Mutations in a minibinder against a putative (deoxy)nucleoside-phosphate kinase

The target is a putative (deoxy)nucleoside-phosphate kinase from Pseudomonadaceae.

Target sequence: MSKKLIGLVGRARVGKDTSATYLADKYRLLPYAFALPVKEMLEPVFGDLFYSGDREQPIEWLGKSPRQLMQTLGTDWGRDLIHPDLWVLLAHQQWKKFPGSAGMVATDVRFSNEAEWVLREGGTLIEIVRPGAELVNSHSSEQADLSHLCDYRIENTGTIEQLHENLDRVVTLINGATY

Starting binder sequence: MSMREFVKELKKRYSDEELMRLSDEEIEKLLISGGFISEDSSEDEKEFWISYFRFLVRRLRFEKFND

Computed backbone of the complex, before any changes:
Amino acid sequence: MSKKLIGLVGRARVGKDTSATYLADKYRLLPYAFALPVKEMLEPVFGDLFYSGDREQPIEWLGKSPRQLMQTLGTDWGRDLIHPDLWVLLAHQQWKKFPGSAGMVATDVRFSNEAEWVLREGGTLIEIVRPGAELVNSHSSEQADLSHLCDYRIENTGTIEQLHENLDRVVTLINGATY
Amino acid sequence: MSMREFVKELKKRYSDEELMRLSDEEIEKLLISGGFISEDSSEDEKEFWISYFRFLVRRLRFEKFND
């Protein structure tokens, strides 16, 4: 059975979560985040402290923010000490376990090895952008410019219905109706 | 009703911890009552919706996705 794999690329707040839930609701693509295992490792230890408040705000008694905890566990430990592809390898194990369902949408493609994995598995990369917001806070996007690897680009500058229509158009193209 | 709206309604009555502790069977019952699956749905369909429910419970803990 042929499963579909879609990877979503873009900065925070460009519409990735909205896009992923639409794809899940309509096309039965199960959302997966490469960061999910890292969050699952931290959640039993910190509980609500990990999720309450601003992700950038240091936890008072610790002096580290939830973002810093994610970064040290995901990169300093995971990528640097265990394996550069650790989180991709875990995503691949989940991808292999999927029953004969429609497939998966990777919601947070941020690194080249993640994007390359999506493409190697025969998946499609969709970049979602909001040009105004991106220009103001583009520092992090300079570190992970994946635009050149993306098969499609959706400008999320209109209504949610327009975003959905653009997603439907891309899914139609992925299904290969007219090569 | 979208699954996102369904989970948001549940969060008005249940804590995140309560929702995260639900068994697959308990989630299945909620999903049947919400009209996402039926008792006759295939195991693959049930597994999809249960997994998607769990994903959203975790993602919505901060009210906003990183969209």
């Amino acid at each position: 059975m042929s499963k579909k794999l879609i990877g979503l690329v873009g900065r925070a707040r460009v519409g990735k979560d909205t896009s992923a839930t639409y794809l899940a609701d309509k096309y039965r693509l199960l959302p997966y985040a490469f960061a999910l295992p890292v969050k699952e490792m931290l959640e039993p230890v910190f509980g609500d402290l990990f999720y309450s408040g601003d992700r950038e705000q240091p936890i008072e008694w610790l002096g580290k923010s939830p973002r810093q905890l994610m970064q040290t566990l995901g990169t300093d430990w995971g990528r640097d000490l265990i394996h550069p592809d650790l989180w991709v390898l875990l995503a691949h194990q989940q991808w292999k376990k999927f029953p004969g369902s429609a497939g998966m949408v990777a919601t947070d493609v941020r690194f080249s090895n993640e994007a390359e994995w999506v493409l190697r598995e025969g998946g499609t990369l969709i970049e979602i952008v909001r040009p105004g917001a991106e220009l103001v806070n583009s520092h992090s996007s300079e570190q992970a410019d994946l635009s050149h690897l993306c098969d499609y680009r959706i400008e999320n500058t209109g209504t949610i219905e327009q975003l959905h229509e653009n997603l439907d158009r891309v899914v139609t193209l992925i299904n290969g109706a007219t090569y | 009703m979208s699954m996102r709206e369904f989970v948001k309604e549940l969060k008005k009555r249940y804590s995140d911890e309560e929702l995260m502790r639900l068994s697959d069977e308990e989630i299945e019952k909620l999903l049947i009552s919400g009209g996402f699956i039926s008792e006759d749905s295939s195991e693959d369909e049930k597994e999809f919706w249960i997994s998607y429910f769990r994903f959203l419970v975790r993602r919505l803990r901060f009210e906003k996705f990183n969209d």

All structures and binding changes come from computational modelling, not from measurement.

The first candidate carries Phe48→His in the binder's fourth helix, and its predicted binding is, in a word, worse than that of the starting design, the initial reference. Phe48 rests against target Ala24, Arg28, Leu29 and Leu30. In a shifted pose, histidine hydrogen-bonds to the backbone of Ala24 and Arg28 but leaves Leu30, while binder Tyr52 loses target Thr21. Here the new bonds apparently do not repay the losses.

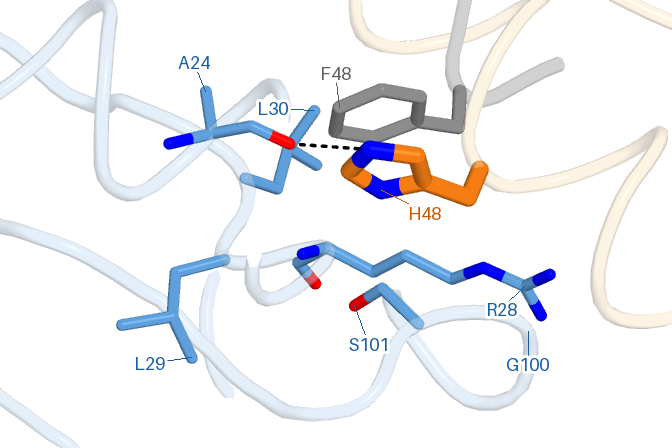
Phe48→His, with the old side chain in gray, the new one in orange, and target residues including Ala24, Arg28 and Leu30 in blue. Only one of the repeated predictions is pictured each time, with dashes for its possible hydrogen bonds; the discussion ignores those that don't recur across predictions.

The predicted effect of Tyr52→Val is to reduce binding sharply. Tyr52 lies against target Thr21, Ala24, Asp25 and Pro31, and hydrogen-bonds to Asp25 and the Thr21 backbone. Valine has neither the reach nor the hydroxyl for this, which may be why no reliable pose emerges.

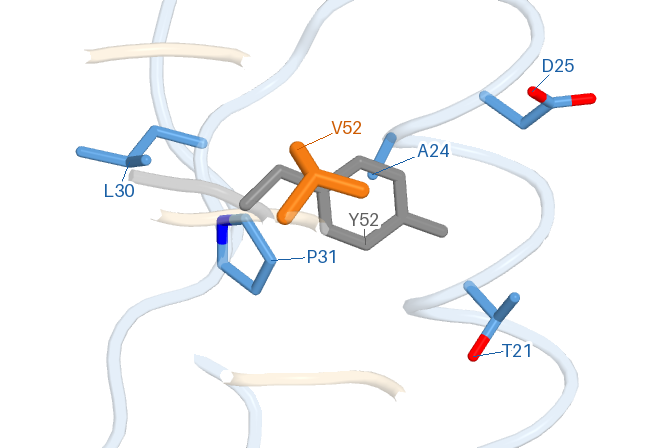
Tyr52→Val with target Thr21, Ala24, Asp25 and Pro31.

Next is Arg61→Asn/Phe62→Val/Asp67→Asn, which leaves predicted binding about the same and is not kept. Position 61 gives up salt bridges to target Glu43 and Asp48, position 62 leaves target Tyr51, and position 67 loses its hydrogen bonds around target Gly15 to Thr18. Binder Arg58 gains target Leu36, but the contacts do not explain why so many losses cost so little.

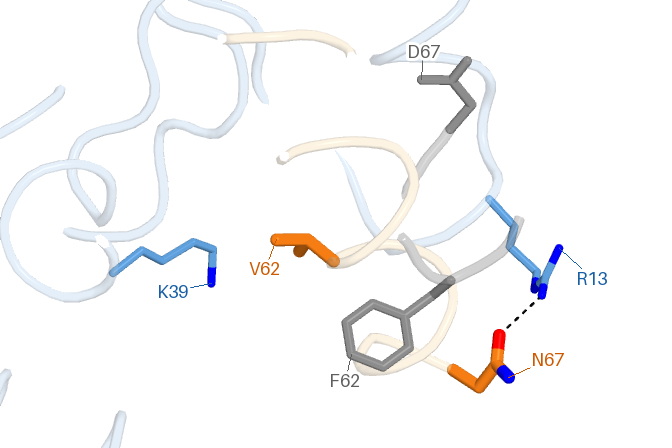
Phe62→Val/Asp67→Asn with target Arg13 and Lys39, the old binder laid onto the new pose.

Tyr52→Met leaves the binder's modelled hold on the target far looser. Methionine touches target Ala24, Leu30 and Pro31 in a shifted pose, but makes neither of the tyrosine's hydrogen bonds. A flexible hydrophobic chain seems a poor substitute for a ring with a polar tip.

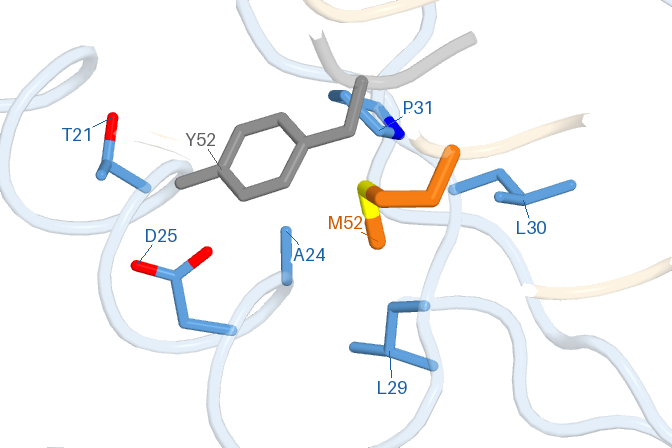
Tyr52→Met with target Ala24, Asp25, Leu30 and Pro31.

For Phe48→Ile/Arg59→His/Phe65→Met, the prediction is, in short, far worse. Ile48 keeps only target Leu30 of its former partners and adds Ala102, and His59 loses the salt bridge to target Asp17. Met65 trades Asp17 for target Lys39, Phe50, Arg55 and Pro66. The decline cannot be assigned to any one mutation.

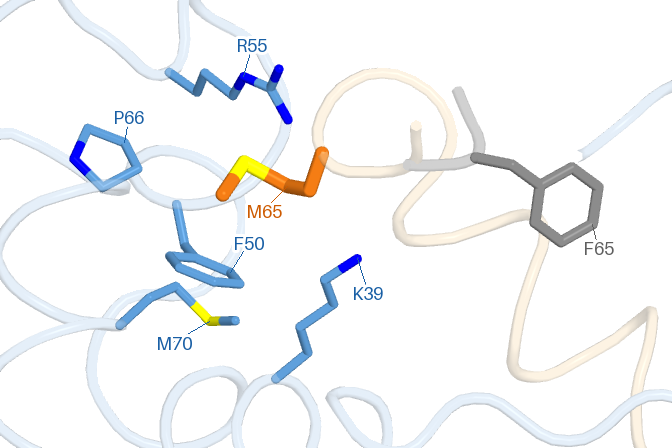
Phe65→Met with target Lys39, Phe50, Arg55 and Pro66, the old binder laid onto the new pose.

What Phe48→Leu does to predicted binding is reduce it greatly. No dependable pose is found, so the new contacts are unknown. Leucine remains hydrophobic, which suggests that the site beside target Arg28 and Leu29 prefers a flat ring.

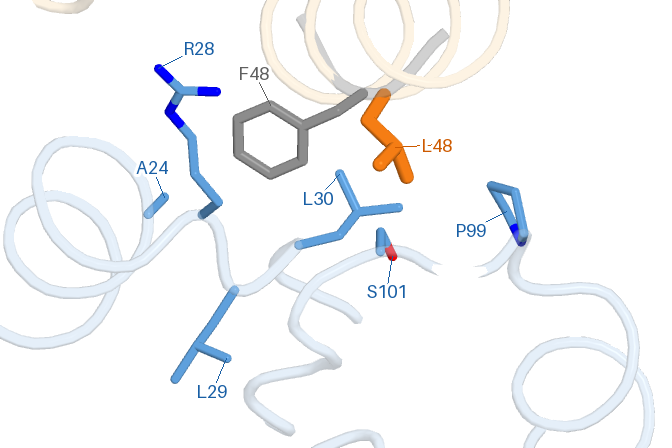
Phe48→Leu laid onto the earlier pose, with target Ala24, Arg28, Leu29 and Leu30.

The next candidate, Ser51→Tyr/Tyr52→Gln/Arg58→Glu, is predicted to hurt binding severely. The binder docks differently, with its Tyr51 and Gln52 against target Tyr152, Arg153 and Glu155, away from their former partners. Glu58 loses the arginine's salt bridge to target Glu43. Charge repulsion and removal of Tyr52 could both contribute.

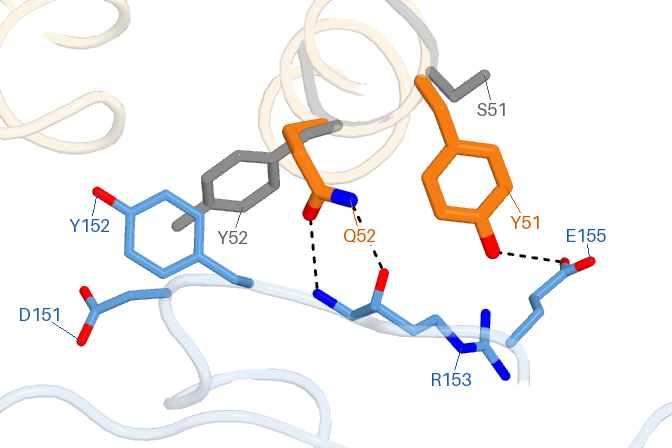
Ser51→Tyr/Tyr52→Gln with target Tyr152, Arg153 and Glu155, the old binder laid onto the new pose.

Ser51→Ala/Tyr52→Val/Asp67→Asn leaves the computed hold much looser, and the binder cannot be placed with confidence. Tyr52→Val does the same alone, so losing the tyrosine's contacts around target Asp25 may be explanation enough.

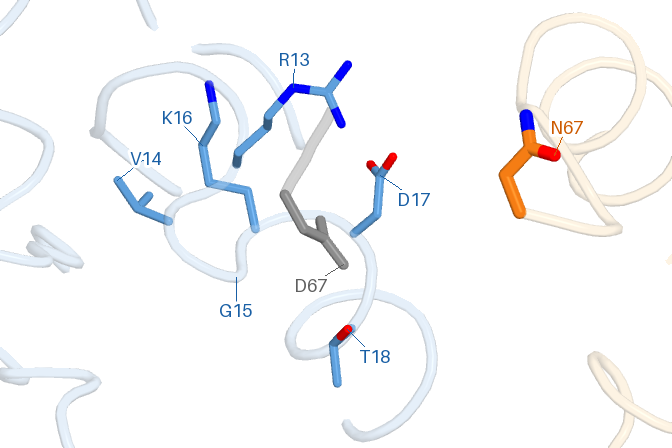
Asp67→Asn laid onto the earlier pose, with target Gly15, Lys16, Asp17 and Thr18.

For Ser2→Asn/Phe48→His/Ser51→Ala, predicted binding is, in a word, better, and this candidate becomes the reference. Asn2 only grazes target Thr21 and Asp25. His48 again bonds to the backbone of target Ala24 and Arg28, and Ala51 keeps target Leu30 while adding Phe98, nonpolar neighbors that plausibly suit a methyl group. The pose shifts, bringing binder Trp49 onto target Asp25 and binder Phe55 onto target Tyr32. Since Phe48→His alone is unfavorable, the gain appears to need one or both accompanying mutations.

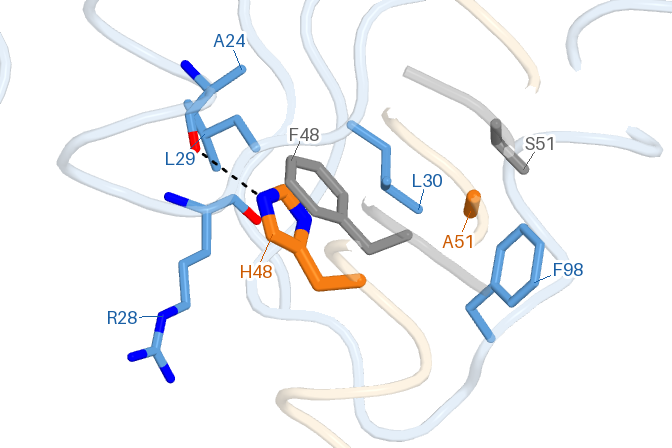
Phe48→His/Ser51→Ala with target Ala24, Arg28, Leu30 and Phe98.

Relative to this new reference, the effect of Trp49→Asn is a large drop in predicted binding. Tryptophan lies against target Asp25, whereas asparagine finds no stable partner. Binder His48 also loses both bonds to the target backbone, so the large ring may help seat its neighbor.

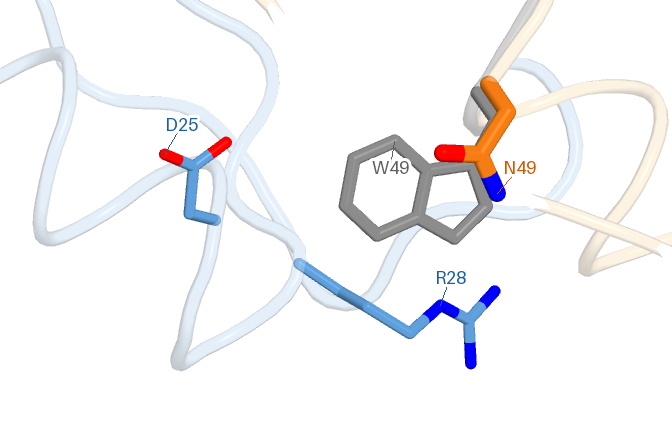
Trp49→Asn with target Asp25 and Arg28.

Next comes Arg59→Gly, which badly hurts modelled binding. Arginine forms a salt bridge with target Asp17 and a hydrogen bond with target Thr107. Glycine makes neither, and the backbone bonds made by binder His48 disappear too. Glycine may also destabilize the helix.

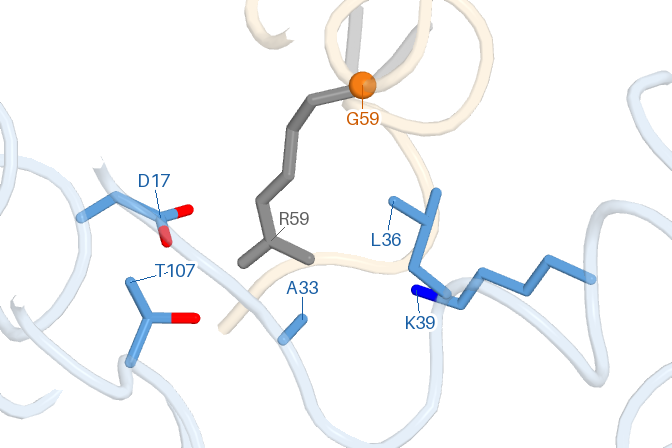
Arg59→Gly with target Asp17, Lys39 and Thr107.

Phe62→Tyr leaves the predicted hold far looser. In the reference pose, Phe62 sits among target Leu36, Lys39, Glu40, Glu43, Phe50 and Tyr51. Tyrosine keeps all but Phe50, and binder Glu47 and Ala51 lose target Phe98. The added hydroxyl may be hard to accommodate, though the contacts hardly account for so large a loss.

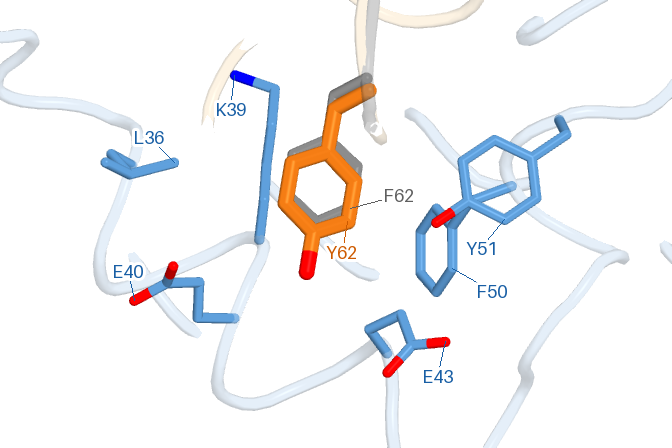
Phe62→Tyr with target Leu36, Lys39, Glu40, Glu43, Phe50 and Tyr51.

The computed verdict on Arg59→Tyr is better binding, and the mutation joins the reference. Tyrosine replaces the salt bridge to target Asp17 with a hydrogen bond and lies against both Asp17 and Ala33. It also removes a positive charge from beside target Lys39, so it probably relieves repulsion while keeping the acidic partner. Binder Arg61 gains a hydrogen bond to target Tyr51.

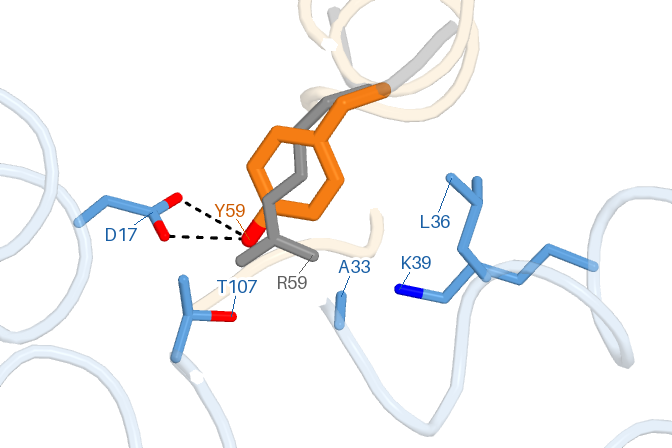
Arg59→Tyr with target Asp17, Ala33 and Lys39.

What Phe62→Leu does, relative to the updated reference, is reduce predicted binding. Leucine retains target Lys39, Glu40, Glu43 and Tyr51 but no longer reaches Leu36, and binder Arg61 loses its packing against Glu43. The smaller side chain probably fills this site less well.

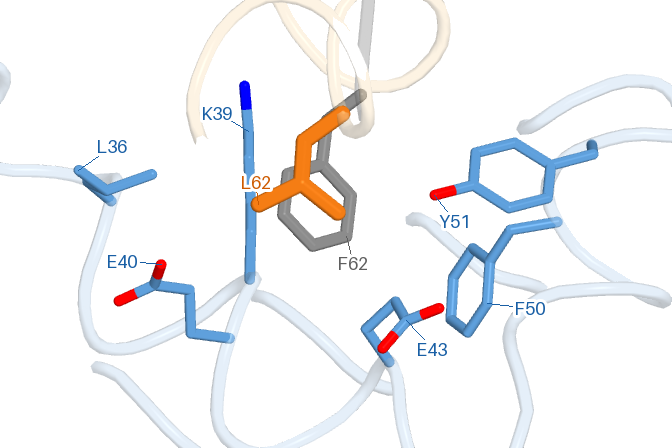
Phe62→Leu with target Leu36, Lys39, Glu40, Glu43 and Tyr51.

The following candidate, Trp49→Lys, is expected to hurt binding. Although lysine could in principle pair with target Asp25, it makes no lasting contact where tryptophan did. Binder His48 loses its bond to target Ala24, and a new salt bridge from binder Asp44 to target Arg28 apparently does not compensate.

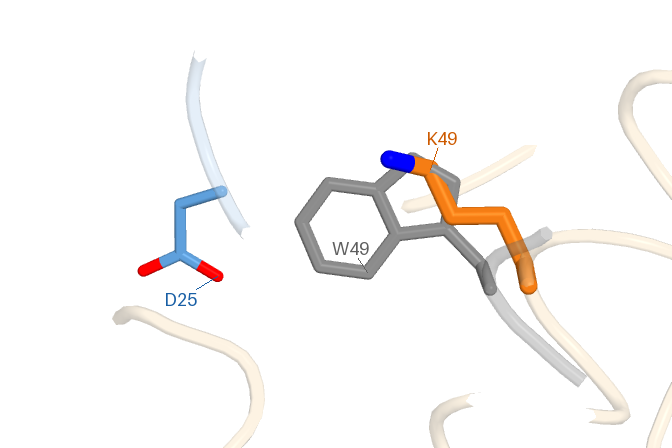
Trp49→Lys with target Asp25.

Ala51→Phe leaves the modelled hold looser. The ring keeps target Leu30 and exchanges Pro99 for Gln94 and Phe98. Binder His48 meanwhile loses target Leu29 and its bond to Ala24, suggesting that added bulk displaces the histidine one helical turn away.

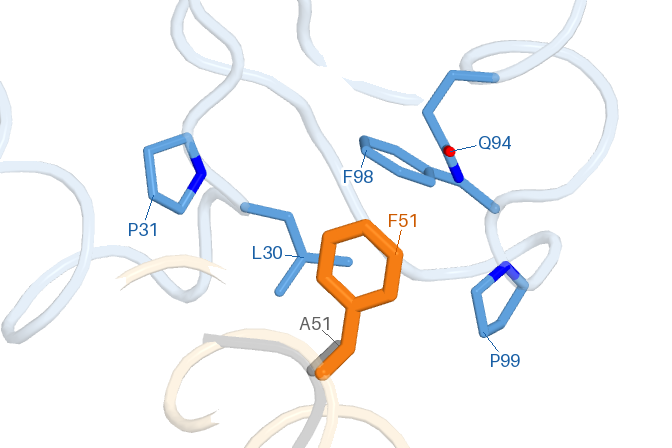
Ala51→Phe with target Leu30, Gln94, Phe98 and Pro99.

In a word, Glu47→Tyr is predicted to be neutral, and it is not kept. Both side chains touch target Pro99. The glutamate's hydrogen bond to the target Gly100 backbone is lost, perhaps offset by a new one from binder Asp44 to target Ser101.

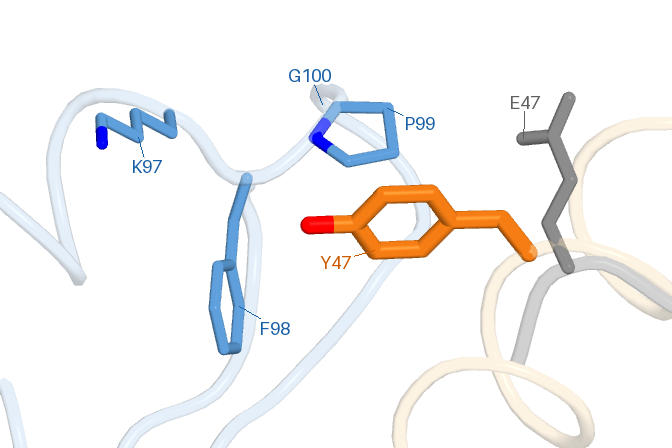
Glu47→Tyr with target Phe98, Pro99 and Gly100.

Phe65→Glu does essentially nothing to predicted binding, and the reference stands. Phe65 lies against target Phe50, Arg55 and Pro66 and makes backbone hydrogen bonds with Lys39 and Arg55, while glutamate has no persistent contact. The contacts do not explain this tolerance.

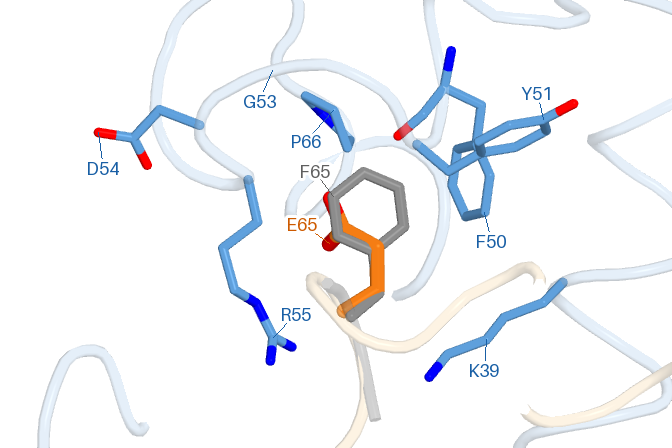
Phe65→Glu with target Lys39, Phe50, Arg55 and Pro66.

The best design overall carries Ser2→Asn/Phe48→His/Ser51→Ala/Arg59→Tyr. It is predicted to bind far better than the starting design, and its interface is modelled with confidence.

Final binder sequence: MNMREFVKELKKRYSDEELMRLSDEEIEKLLISGGFISEDSSEDEKEHWIAYFRFLVRYLRFEKFND

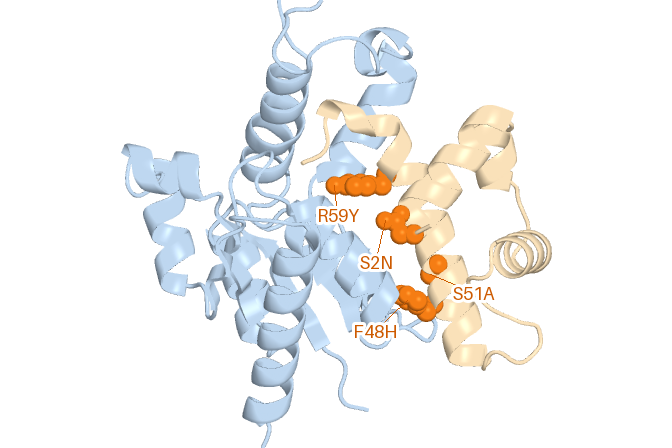
The final complex, with the target in pale blue, the binder in pale orange and the mutated side chains as orange spheres.

The predictions favor a binder that presents a row of aromatic side chains along its fourth helix. Position 52 does best as tyrosine, lying against target Ala24 and Pro31 and bonding to Asp25, with tryptophan at 49 also covering Asp25. Position 59 favors tyrosine, which engages target Asp17 without placing a positive charge near Lys39. In the final pose, position 62 favors phenylalanine against target Leu36, Glu43 and Tyr51. Histidine at 48 bonds to the target backbone, but is favored only in the tested combination with Asn2 and a small alanine at 51.

The predictions argue against aliphatic side chains at binder positions 48 and 52, asparagine or lysine at 49, a bulky ring at 51, glycine at 59, and tyrosine or leucine at 62. Positions 47 and 65 each tolerate the single mutation tried, so a modelled contact does not by itself show that a residue carries the interface.